Client: What is the target, and what do we start from?

Consultant: The target is a DUF4398 domain-containing protein from a Planctomycetaceae bacterium; the sequence may be one domain of it. The binder is a 64-residue minibinder made of three helices. What follows reports computed structures and predicted shifts in binding; nothing here has been measured.

Target sequence: MRTHALYLSTICLGLLATIGLAQQGGKPEEDPREKLLGLREVRLSASVALEQRVEDAYDRGLATMAERLHAAELRFEAEFEMSDHDGRVELCRKAVERARTLERHAKGLEQAGASPIPYSLAKLHRLELEIELQKLLIEQQENQ
Starting binder sequence: MSLEELSKEIYRLYLEVKRRLKEKGFPEYVIENLDYAYYFAQSASAEDKEFVIKVFRMMLELLA

The two are predicted to dock like this:
Amino acid sequence: MRTHALYLSTICLGLLATIGLAQQGGKPEEDPREKLLGLREVRLSASVALEQRVEDAYDRGLATMAERLHAAELRFEAEFEMSDHDGRVELCRKAVERARTLERHAKGLEQAGASPIPYSLAKLHRLELEIELQKLLIEQQENQ
Amino acid sequence: MSLEELSKEIYRLYLEVKRRLKEKGFPEYVIENLDYAYYFAQSASAEDKEFVIKVFRMMLELLA
């Protein structure tokens, strides 16, 4: 199981900052922009927790490749919406590398006699991420 | 402190921070993020648990 040490410190420091702003006379009102940002933060936390649970279940044979890929996609979407363009490029590069690792794993399982469906799903997942990365790079070139 | 002792202290602090956040009228999504900080802290290393304790104590000081 991977450690989430950086993520834990990010949540904790973000909460501390939110509380500190309230102490300085800023109220945590239900302004739609502030609520949207807060909900996006909750969604990111939820997607990280889900991915951890699904990865653990997958390693125990209690979840499918489809479920594992779906959890990865939900976390990716949550992080993507919270990132600026440069952050999105970095996120996609890392996601492609993780997707390649999962695709190689699934191919190894197929070669050992398992179903070809997990490999096909992992390949499509990786291709979708590579396509998204190229779209971002094209946008980057067009905005220069 | 042992991992058990650290985890008990985190739980105690978590409950008090949560109580004060509710008392001061913080929105539900702030409280939900605290819940997830606690959730991730349960499987954290001793070093990371000590960090969480330090930050939760700072939160209590701010919420005094």
């Amino acid at each position: 199981m991977r450690t989430h040490a950086l993520y834990l410190s990010t949540i904790c420091l973000g909460l501390l900052a939110t509380i500190g702003l309230a102490q300085q006379g800023g109220k945590p009102e239900e302004d739609p922009r502030e609520k949207l940002l807060g909900l996006r933060e909750v969604r990111l936390s939820a997607s990280v927790a889900l991915e951890q649970r699904v990865e653990d279940a997958y390693d125990r044979g209690l979840a499918t490749m489809a479920e594992r890929l779906h959890a990865a996609e939900l976390r990716f979407e949550a992080e993507f919406e919270m990132s600026d363009h440069d952050g999105r490029v970095e996120l996609c590069r890392k996601a492609v590398e993780r997707a390649r690792t999962l695709e190689r794993h699934a191919k190894g399982l197929e070669q050992a006699g398992a179903s070809p469906i997990p490999y096909s799903l992992a390949k499509l997942h990786r291709l979708e991420l590579e396509i998204e990365l190229q779209k971002l790079l094209i946008e980057q070139q067009e905005n220069q | 402190m042992s991992l058990e002792e650290l985890s008990k202290e985190i739980y105690r602090l978590y409950l008090e921070v949560k109580r004060r956040l509710k008392e001061k009228g913080f929105p539900e999504y702030v409280i939900e993020n605290l819940d997830y900080a606690y959730y991730f802290a349960q499987s954290a290393s001793a070093e990371d648990k000590e960090f969480v304790i330090k930050v939760f104590r700072m939160m209590l000081e701010l919420l005094a």

Client: What does the site on the target look like?

Consultant: It is helical and has two stretches. The first, roughly H4 to Q23, is mostly greasy, with I11, L15, L16 and I19 among its residues. The second, E34 to R53, mixes charged residues such as K35 and E41 with small ones such as G38, S45, A46 and A49. In the starting model, binder helix 2 touches both stretches, while helix 3 lies along the first.

Client: Begin with N33Q, in the middle of binder helix 2. Predict its effect on complex formation with the target.

Consultant: Complex formation is predicted to be strongly disfavoured, so the starting design remains the best design so far. N33 packs against the target's L15, E41 and V42 and hydrogen-bonds to S45. With Q33 the model no longer settles on a reliable complex. Both side chains are polar and uncharged, and the old contacts alone don't explain so large a drop.

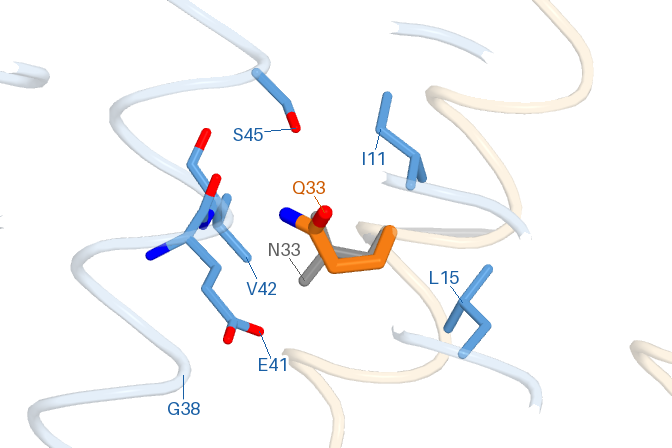
N33Q laid onto the earlier design's pose, with the old side chain gray, the new one orange and target residues I11, L15, G38, E41, V42 and S45 blue. Here and below, any dashes link polar atoms that lie close in one sampled model; the discussion ignores those that don't recur across predictions.

Client: Next, D48Y, on binder helix 3. Which way does predicted binding move?

Consultant: Downward, and by a large predicted margin; the starting design stays. D48 makes only slight contact with the target's A5 and L8. The candidate with Y48 has no dependable predicted placement. A likely reason is size: a bulky aromatic ring replaces a small acid where the target is already close.

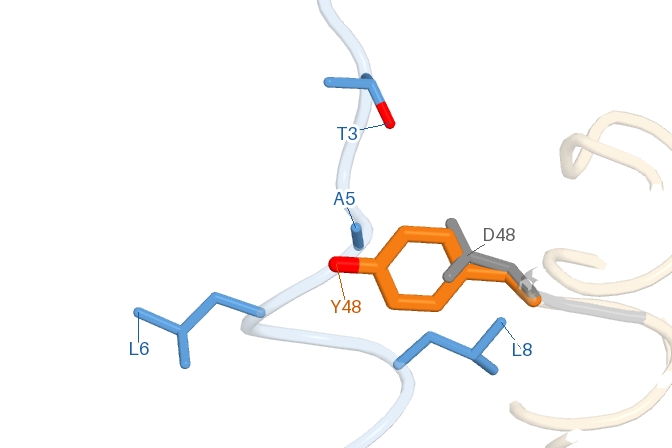
D48Y laid onto the earlier design's pose, near target residues T3, A5, L6 and L8.

Client: Claim: F51T, also on helix 3, is a better binder than the best design so far. Agree or disagree?

Consultant: Disagree; it is predicted to be about equal, and the edit is not carried forward. F51 packs against the target's S9 and L13, and T51 keeps no lasting contact there. Elsewhere, binder A41 picks up L8 and M59 trades C12 for L16, while F40 loses Y7 and L62 loses L16. Perhaps the aromatic ring adds little at this spot, since losing its contacts costs so little in the prediction.

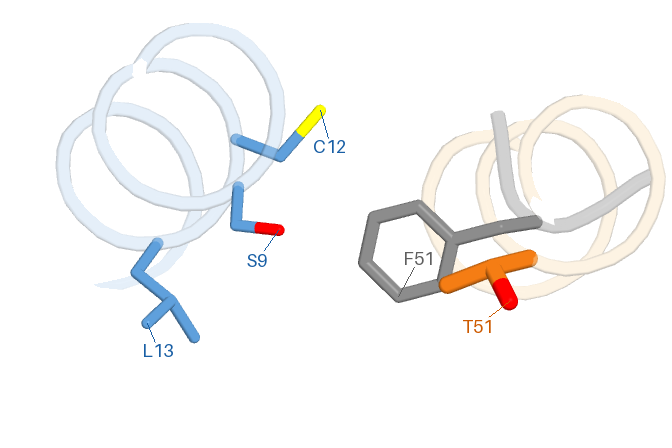
F51T beside target residues S9, C12 and L13.

Client: Take V30E, on helix 2. How does it affect complex formation?

Consultant: Complex formation is predicted to be strongly disfavoured, and the starting design is kept. V30 only grazes the target's L15 and T18, yet with E30 the predicted complex loses its definition. The probable problem is a negative charge placed beside greasy L15.

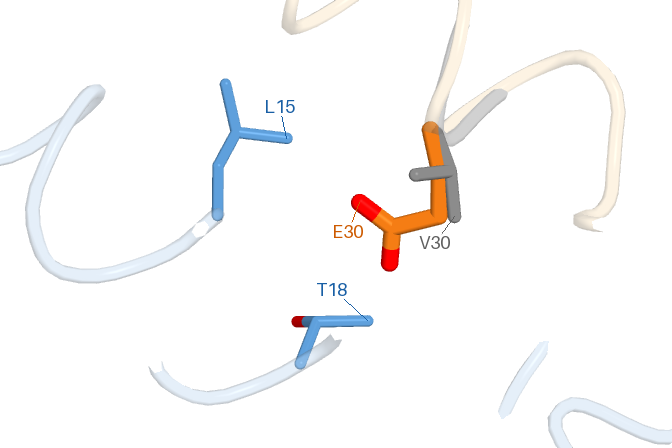
V30E laid onto the earlier design's pose, near target residues L15 and T18.

Client: F26L, in the loop between helices 1 and 2: which direction?

Consultant: Downward, with a large predicted loss, so F26 stays. F26 packs against the target's I19, A22 and P28. L26 is still greasy, but the candidate gives no trustworthy docked arrangement. Leucine is smaller and has no aromatic ring, which suggests that this pocket needs the fuller side chain.

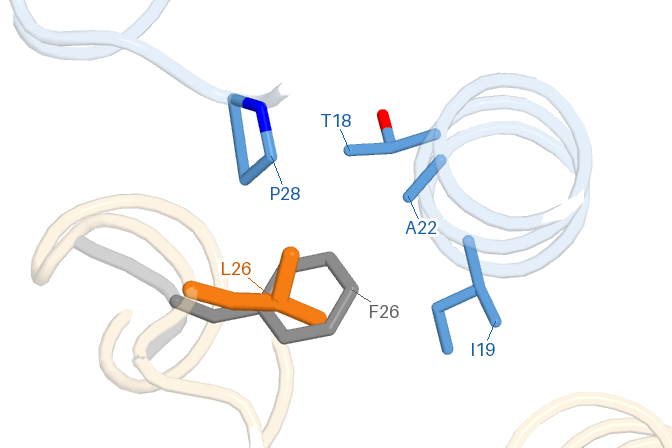
F26L laid onto the earlier design's pose, near target residues T18, I19, A22 and P28.

Client: Claim: Y36Q, on helix 2, binds better than the best design so far. Do you agree?

Consultant: Disagree; it is predicted to bind far worse, and Y36 is retained. Y36 lies against the target's S45, A46 and A49. Once it becomes Q36, no clear binding arrangement is predicted. Glutamine lacks the broad aromatic surface that tyrosine lays over these small residues, which is a plausible cause.

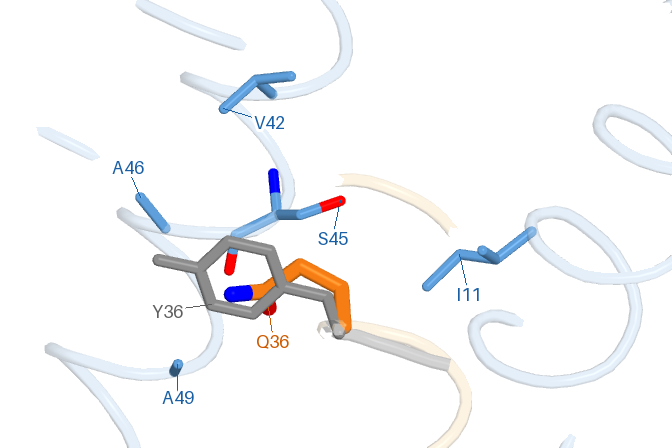
Y36Q laid onto the earlier design's pose, near target residues I11, V42, S45, A46 and A49.

Client: At the same position, what does Y36N do to complex formation?

Consultant: Complex formation is predicted to be disfavoured, plainly but less severely than with Y36Q. The best design so far is unchanged. N36 still packs against the target's S45 but loses A46 and A49. The loss fits the same idea: a short polar side chain cannot cover what the ring covers.

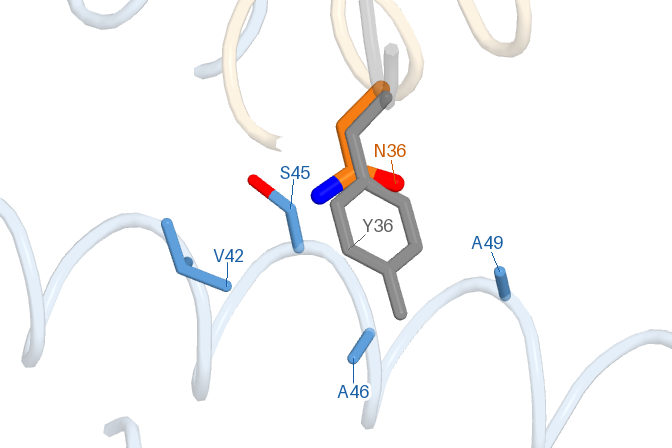
Y36N beside target residues V42, S45, A46 and A49.

Client: P27T sits in the loop, next to F26. Up or down?

Consultant: Downward, again by a wide predicted margin, and P27 is kept. P27 makes only a faint contact with the target's P28, and with T27 the model finds no convincing complex. So small a contact doesn't explain the drop. Proline is rigid, so threonine may loosen the loop, but that is only an inference.

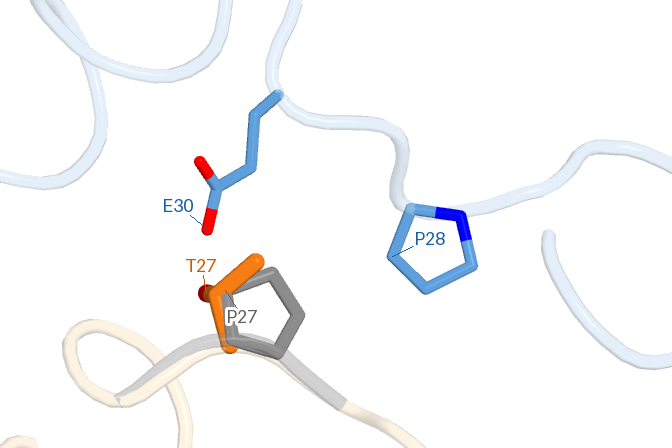
P27T laid onto the earlier design's pose, near target residues P28 and E30.

Client: Back to position 36. Claim: Y36E is a better binder than the best design so far.

Consultant: Disagree; the prediction is far worse binding, so the starting design still stands. This candidate does have a readable pose, but a rearranged one. E36 leaves S45, A46 and A49, packs against the target's Y7 and I11, and hydrogen-bonds to Y7. Binder D48 gains a salt bridge with R53, and F51 now packs against R53. In exchange, Y29 loses K35 and G38, and E32 loses V42. The new polar contacts apparently don't repay the lost aromatic packing.

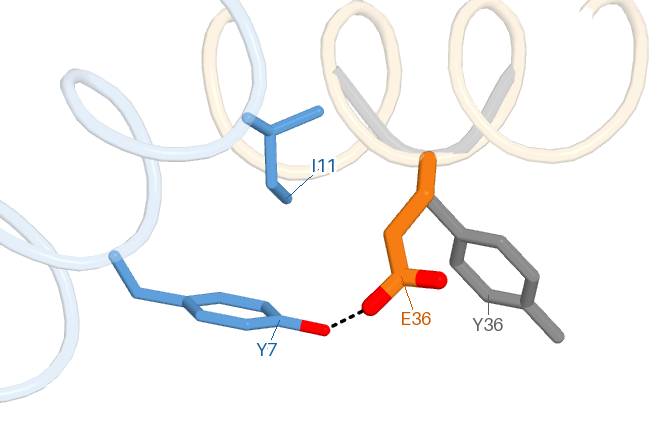
Y36E in its new pose with the old binder laid onto it, near target residues Y7 and I11.

Client: Two residues along helix 2, what does Y38E do to complex formation?

Consultant: Complex formation is predicted to be favoured, a plain improvement. Y38E is carried forward, and the best design so far now has E38. Neither Y38 nor E38 has a steady contact with the target. Elsewhere, binder A41 gains L8 and M59 gains L16, while L62 loses L16. These small shifts don't clearly explain the gain. One possibility is that a charged side chain suits a position off the interface better than an exposed aromatic does.

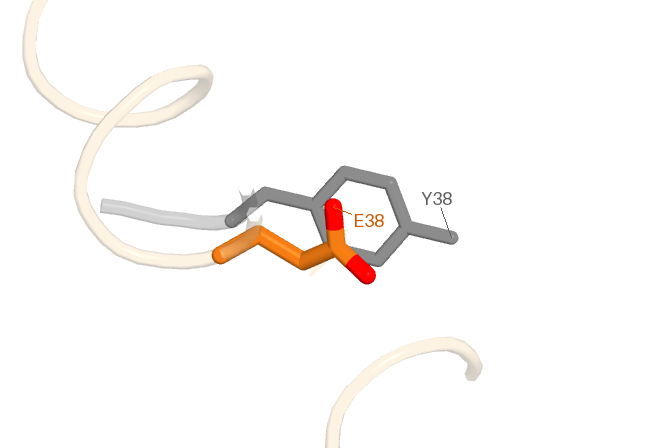
Y38E, with no target residue close enough to be drawn.

Client: With E38 in place, try N33D. Which way does binding go?

Consultant: Downward, by a large predicted margin, so N33 stays for now. In this background N33 packs against the target's L15, E41 and V42. With D33 no believable complex emerges. Aspartate is close to asparagine in size but negatively charged, so repulsion from the target's acidic E41 is a reasonable suspect.

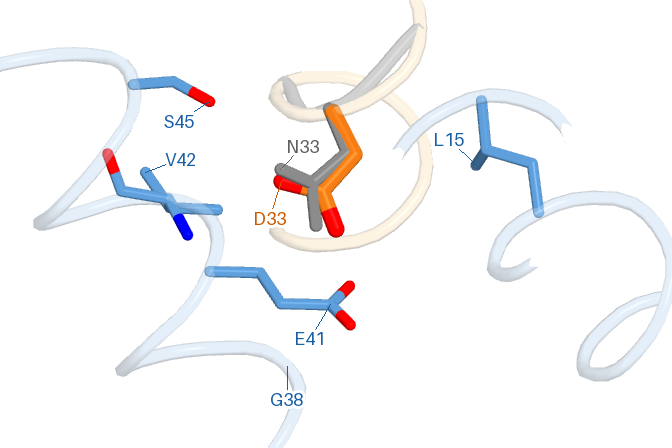
N33D laid onto the earlier design's pose, near target residues L15, G38, E41, V42 and S45.

Client: Claim: L3K, near the start of helix 1, improves on the best design so far.

Consultant: Disagree; the two are predicted to be about equal, and L3 is kept. Neither L3 nor K3 has a steady contact with the target. Binder L62 regains L16, without any visible benefit in the prediction. With position 3 away from the interface, swapping a greasy side chain for a charged one seems to matter little to the target.

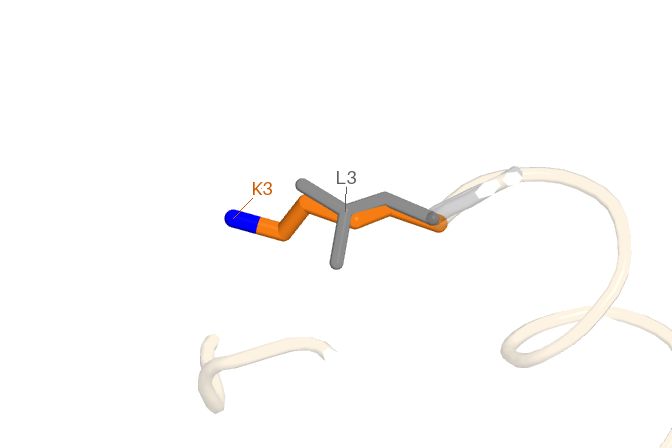
L3K, with no target residue close enough to be drawn.

Client: Return to N33Q, this time alongside E38. What happens to complex formation?

Consultant: Complex formation is predicted to be favoured, again a plain improvement. N33Q is carried forward, so the best design so far has both Q33 and E38. Q33 packs against the target's I11, L15 and V42 and hydrogen-bonds to S45; the contact with E41 drops out. Binder L62 also packs against L16. Glutamine's extra length may help it reach I11 while staying uncharged. The same edit fails in the starting design, though, so its benefit depends on the background, and the contacts don't show why.

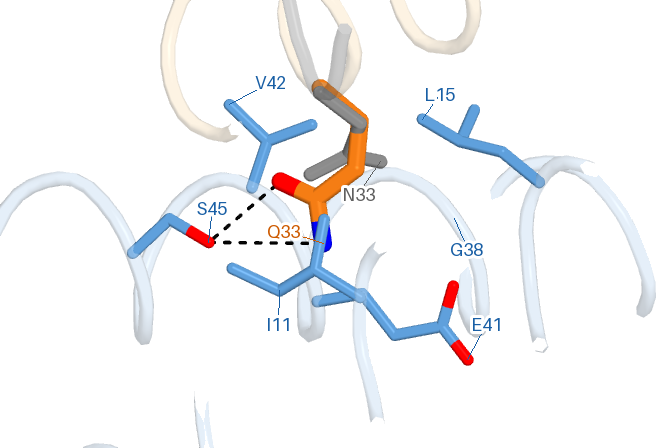
N33Q in the E38 background, beside target residues I11, L15, G38, E41, V42 and S45.

Client: Y29M, near the start of helix 2: what direction?

Consultant: Downward, a large predicted loss, and Y29 is kept. Y29 packs against the target's K35 and G38. With M29 the model cannot place the binder with any assurance. Methionine is greasy but not aromatic, so the flat ring of tyrosine is probably what suits this patch.

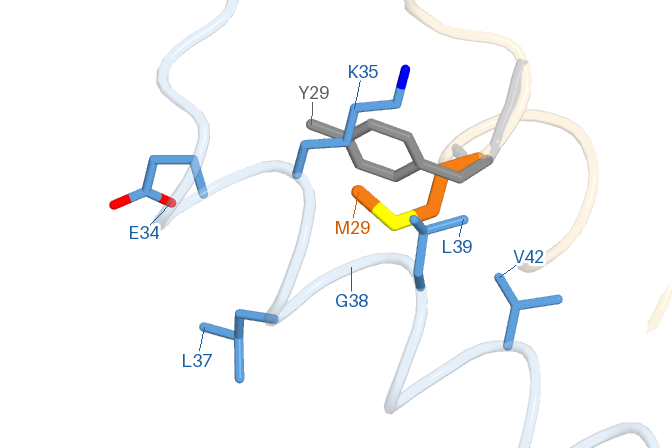
Y29M laid onto the earlier design's pose, near target residues E34, K35, L37, G38, L39 and V42.

Client: Claim: K24L, at the end of helix 1, binds better than the best design so far.

Consultant: Disagree; predicted binding is about equal, and K24 stays. K24 only brushes the target's Q23, and L24 has no steady contact at all. With so little contact to lose, a small effect is unsurprising.

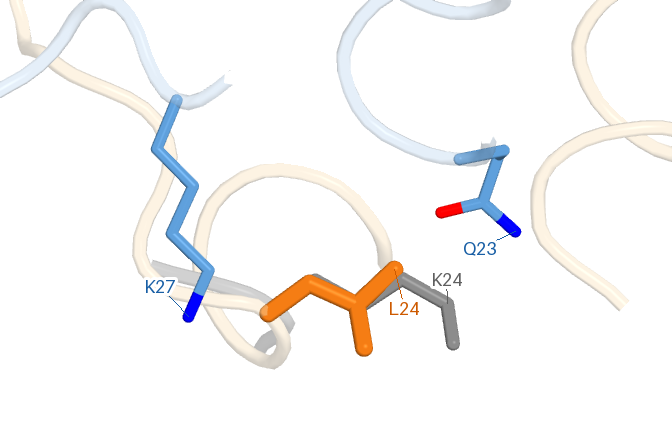
K24L near target residues Q23 and K27.

Client: M58R, on helix 3: what is its effect on complex formation?

Consultant: It is predicted to leave complex formation unaffected, and M58 is kept. M58 packs against the target's L16, and R58 does too. Arginine is long enough to keep touching L16 despite its charge, which may be why the swap is tolerated.

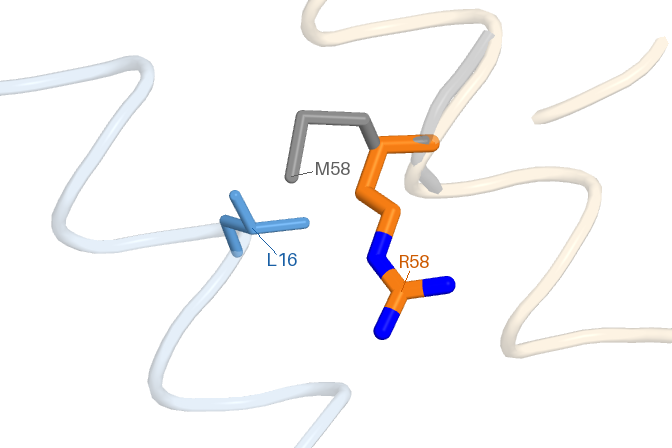
M58R beside target residue L16.

Client: And E32V, on helix 2, which way?

Consultant: Downward, and steeply in the prediction, so E32 remains. E32 packs against the target's V42. Valine might look like a natural partner for V42, yet V32 leaves the model without a firm complex. The listed contact doesn't explain this; the loss of a charged, longer side chain may matter.

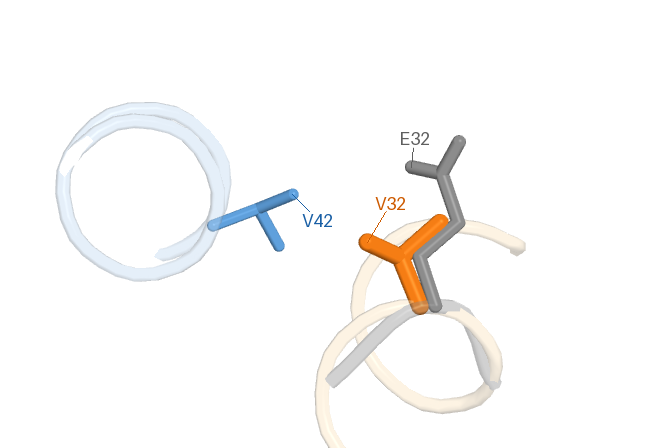
E32V laid onto the earlier design's pose, near target residue V42.

Client: Claim: A44G, in the loop between helices 2 and 3, beats the best design so far.

Consultant: Disagree; it is predicted to be about equal, and A44 is retained. A44 lightly meets the target's L8, and G44 loses that touch. Binder F51 gains C12 while L62 loses L16. Removing one small methyl group from a marginal contact plausibly changes little.

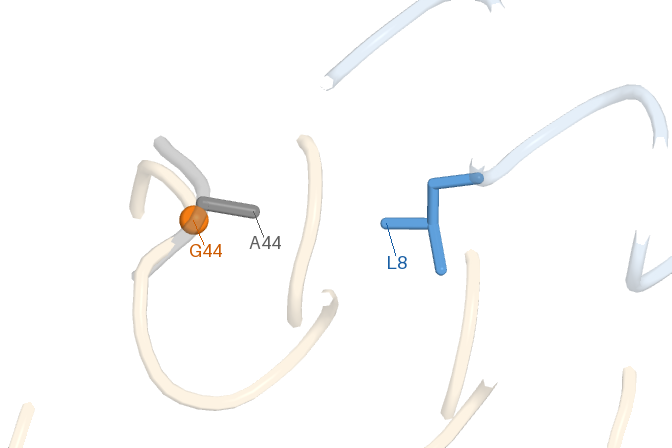
A44G near target residue L8.

Client: So which design comes out best overall?

Consultant: The one with N33Q and Y38E together. It is predicted to bind far better than the starting design, and its modelled interface is confident.

Final binder sequence: MSLEELSKEIYRLYLEVKRRLKEKGFPEYVIEQLDYAEYFAQSASAEDKEFVIKVFRMMLELLA

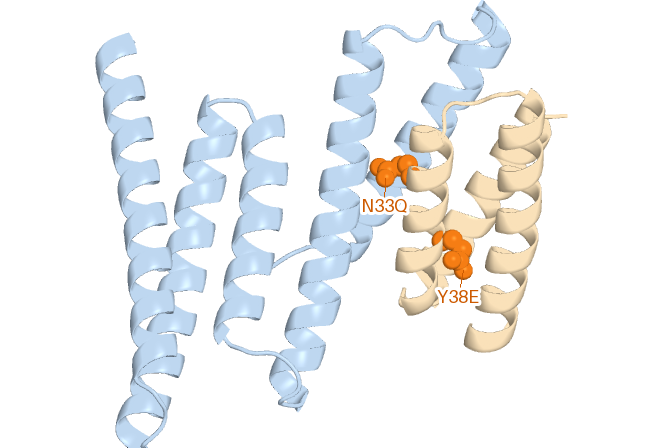
The whole final complex, with the target pale blue, the binder pale orange and the side chains that differ from the start shown as orange spheres.

Client: What, then, does this target want from a binder?

Consultant: The predictions favor aromatic side chains at three positions. F26 fills the space by I19 and A22, and leucine does not replace it. Y29 covers K35 and G38, where methionine fails. Y36 covers S45, A46 and A49, and glutamine, asparagine and glutamate all fall short.

Position 33 favors an uncharged polar side chain. Glutamine is best alongside E38 but fails without it, and aspartate, near E41, is disfavoured. At position 32, glutamate is favored over valine.

Along helix 3, V55, M59, L62 and L63 give the target's C12, L15, L16 and I19 a greasy partner, though no edit tests them directly. F51 and M58 also make contact, but they tolerate threonine and arginine respectively.

Light contact is no guarantee of freedom. The predictions advise against a negative charge at V30, a bulky ring at D48 and the loss of P27, whereas K24 and A44 accept change. Away from the interface, E38 is favored over tyrosine for reasons the contacts leave open, and position 3 accepts either leucine or lysine.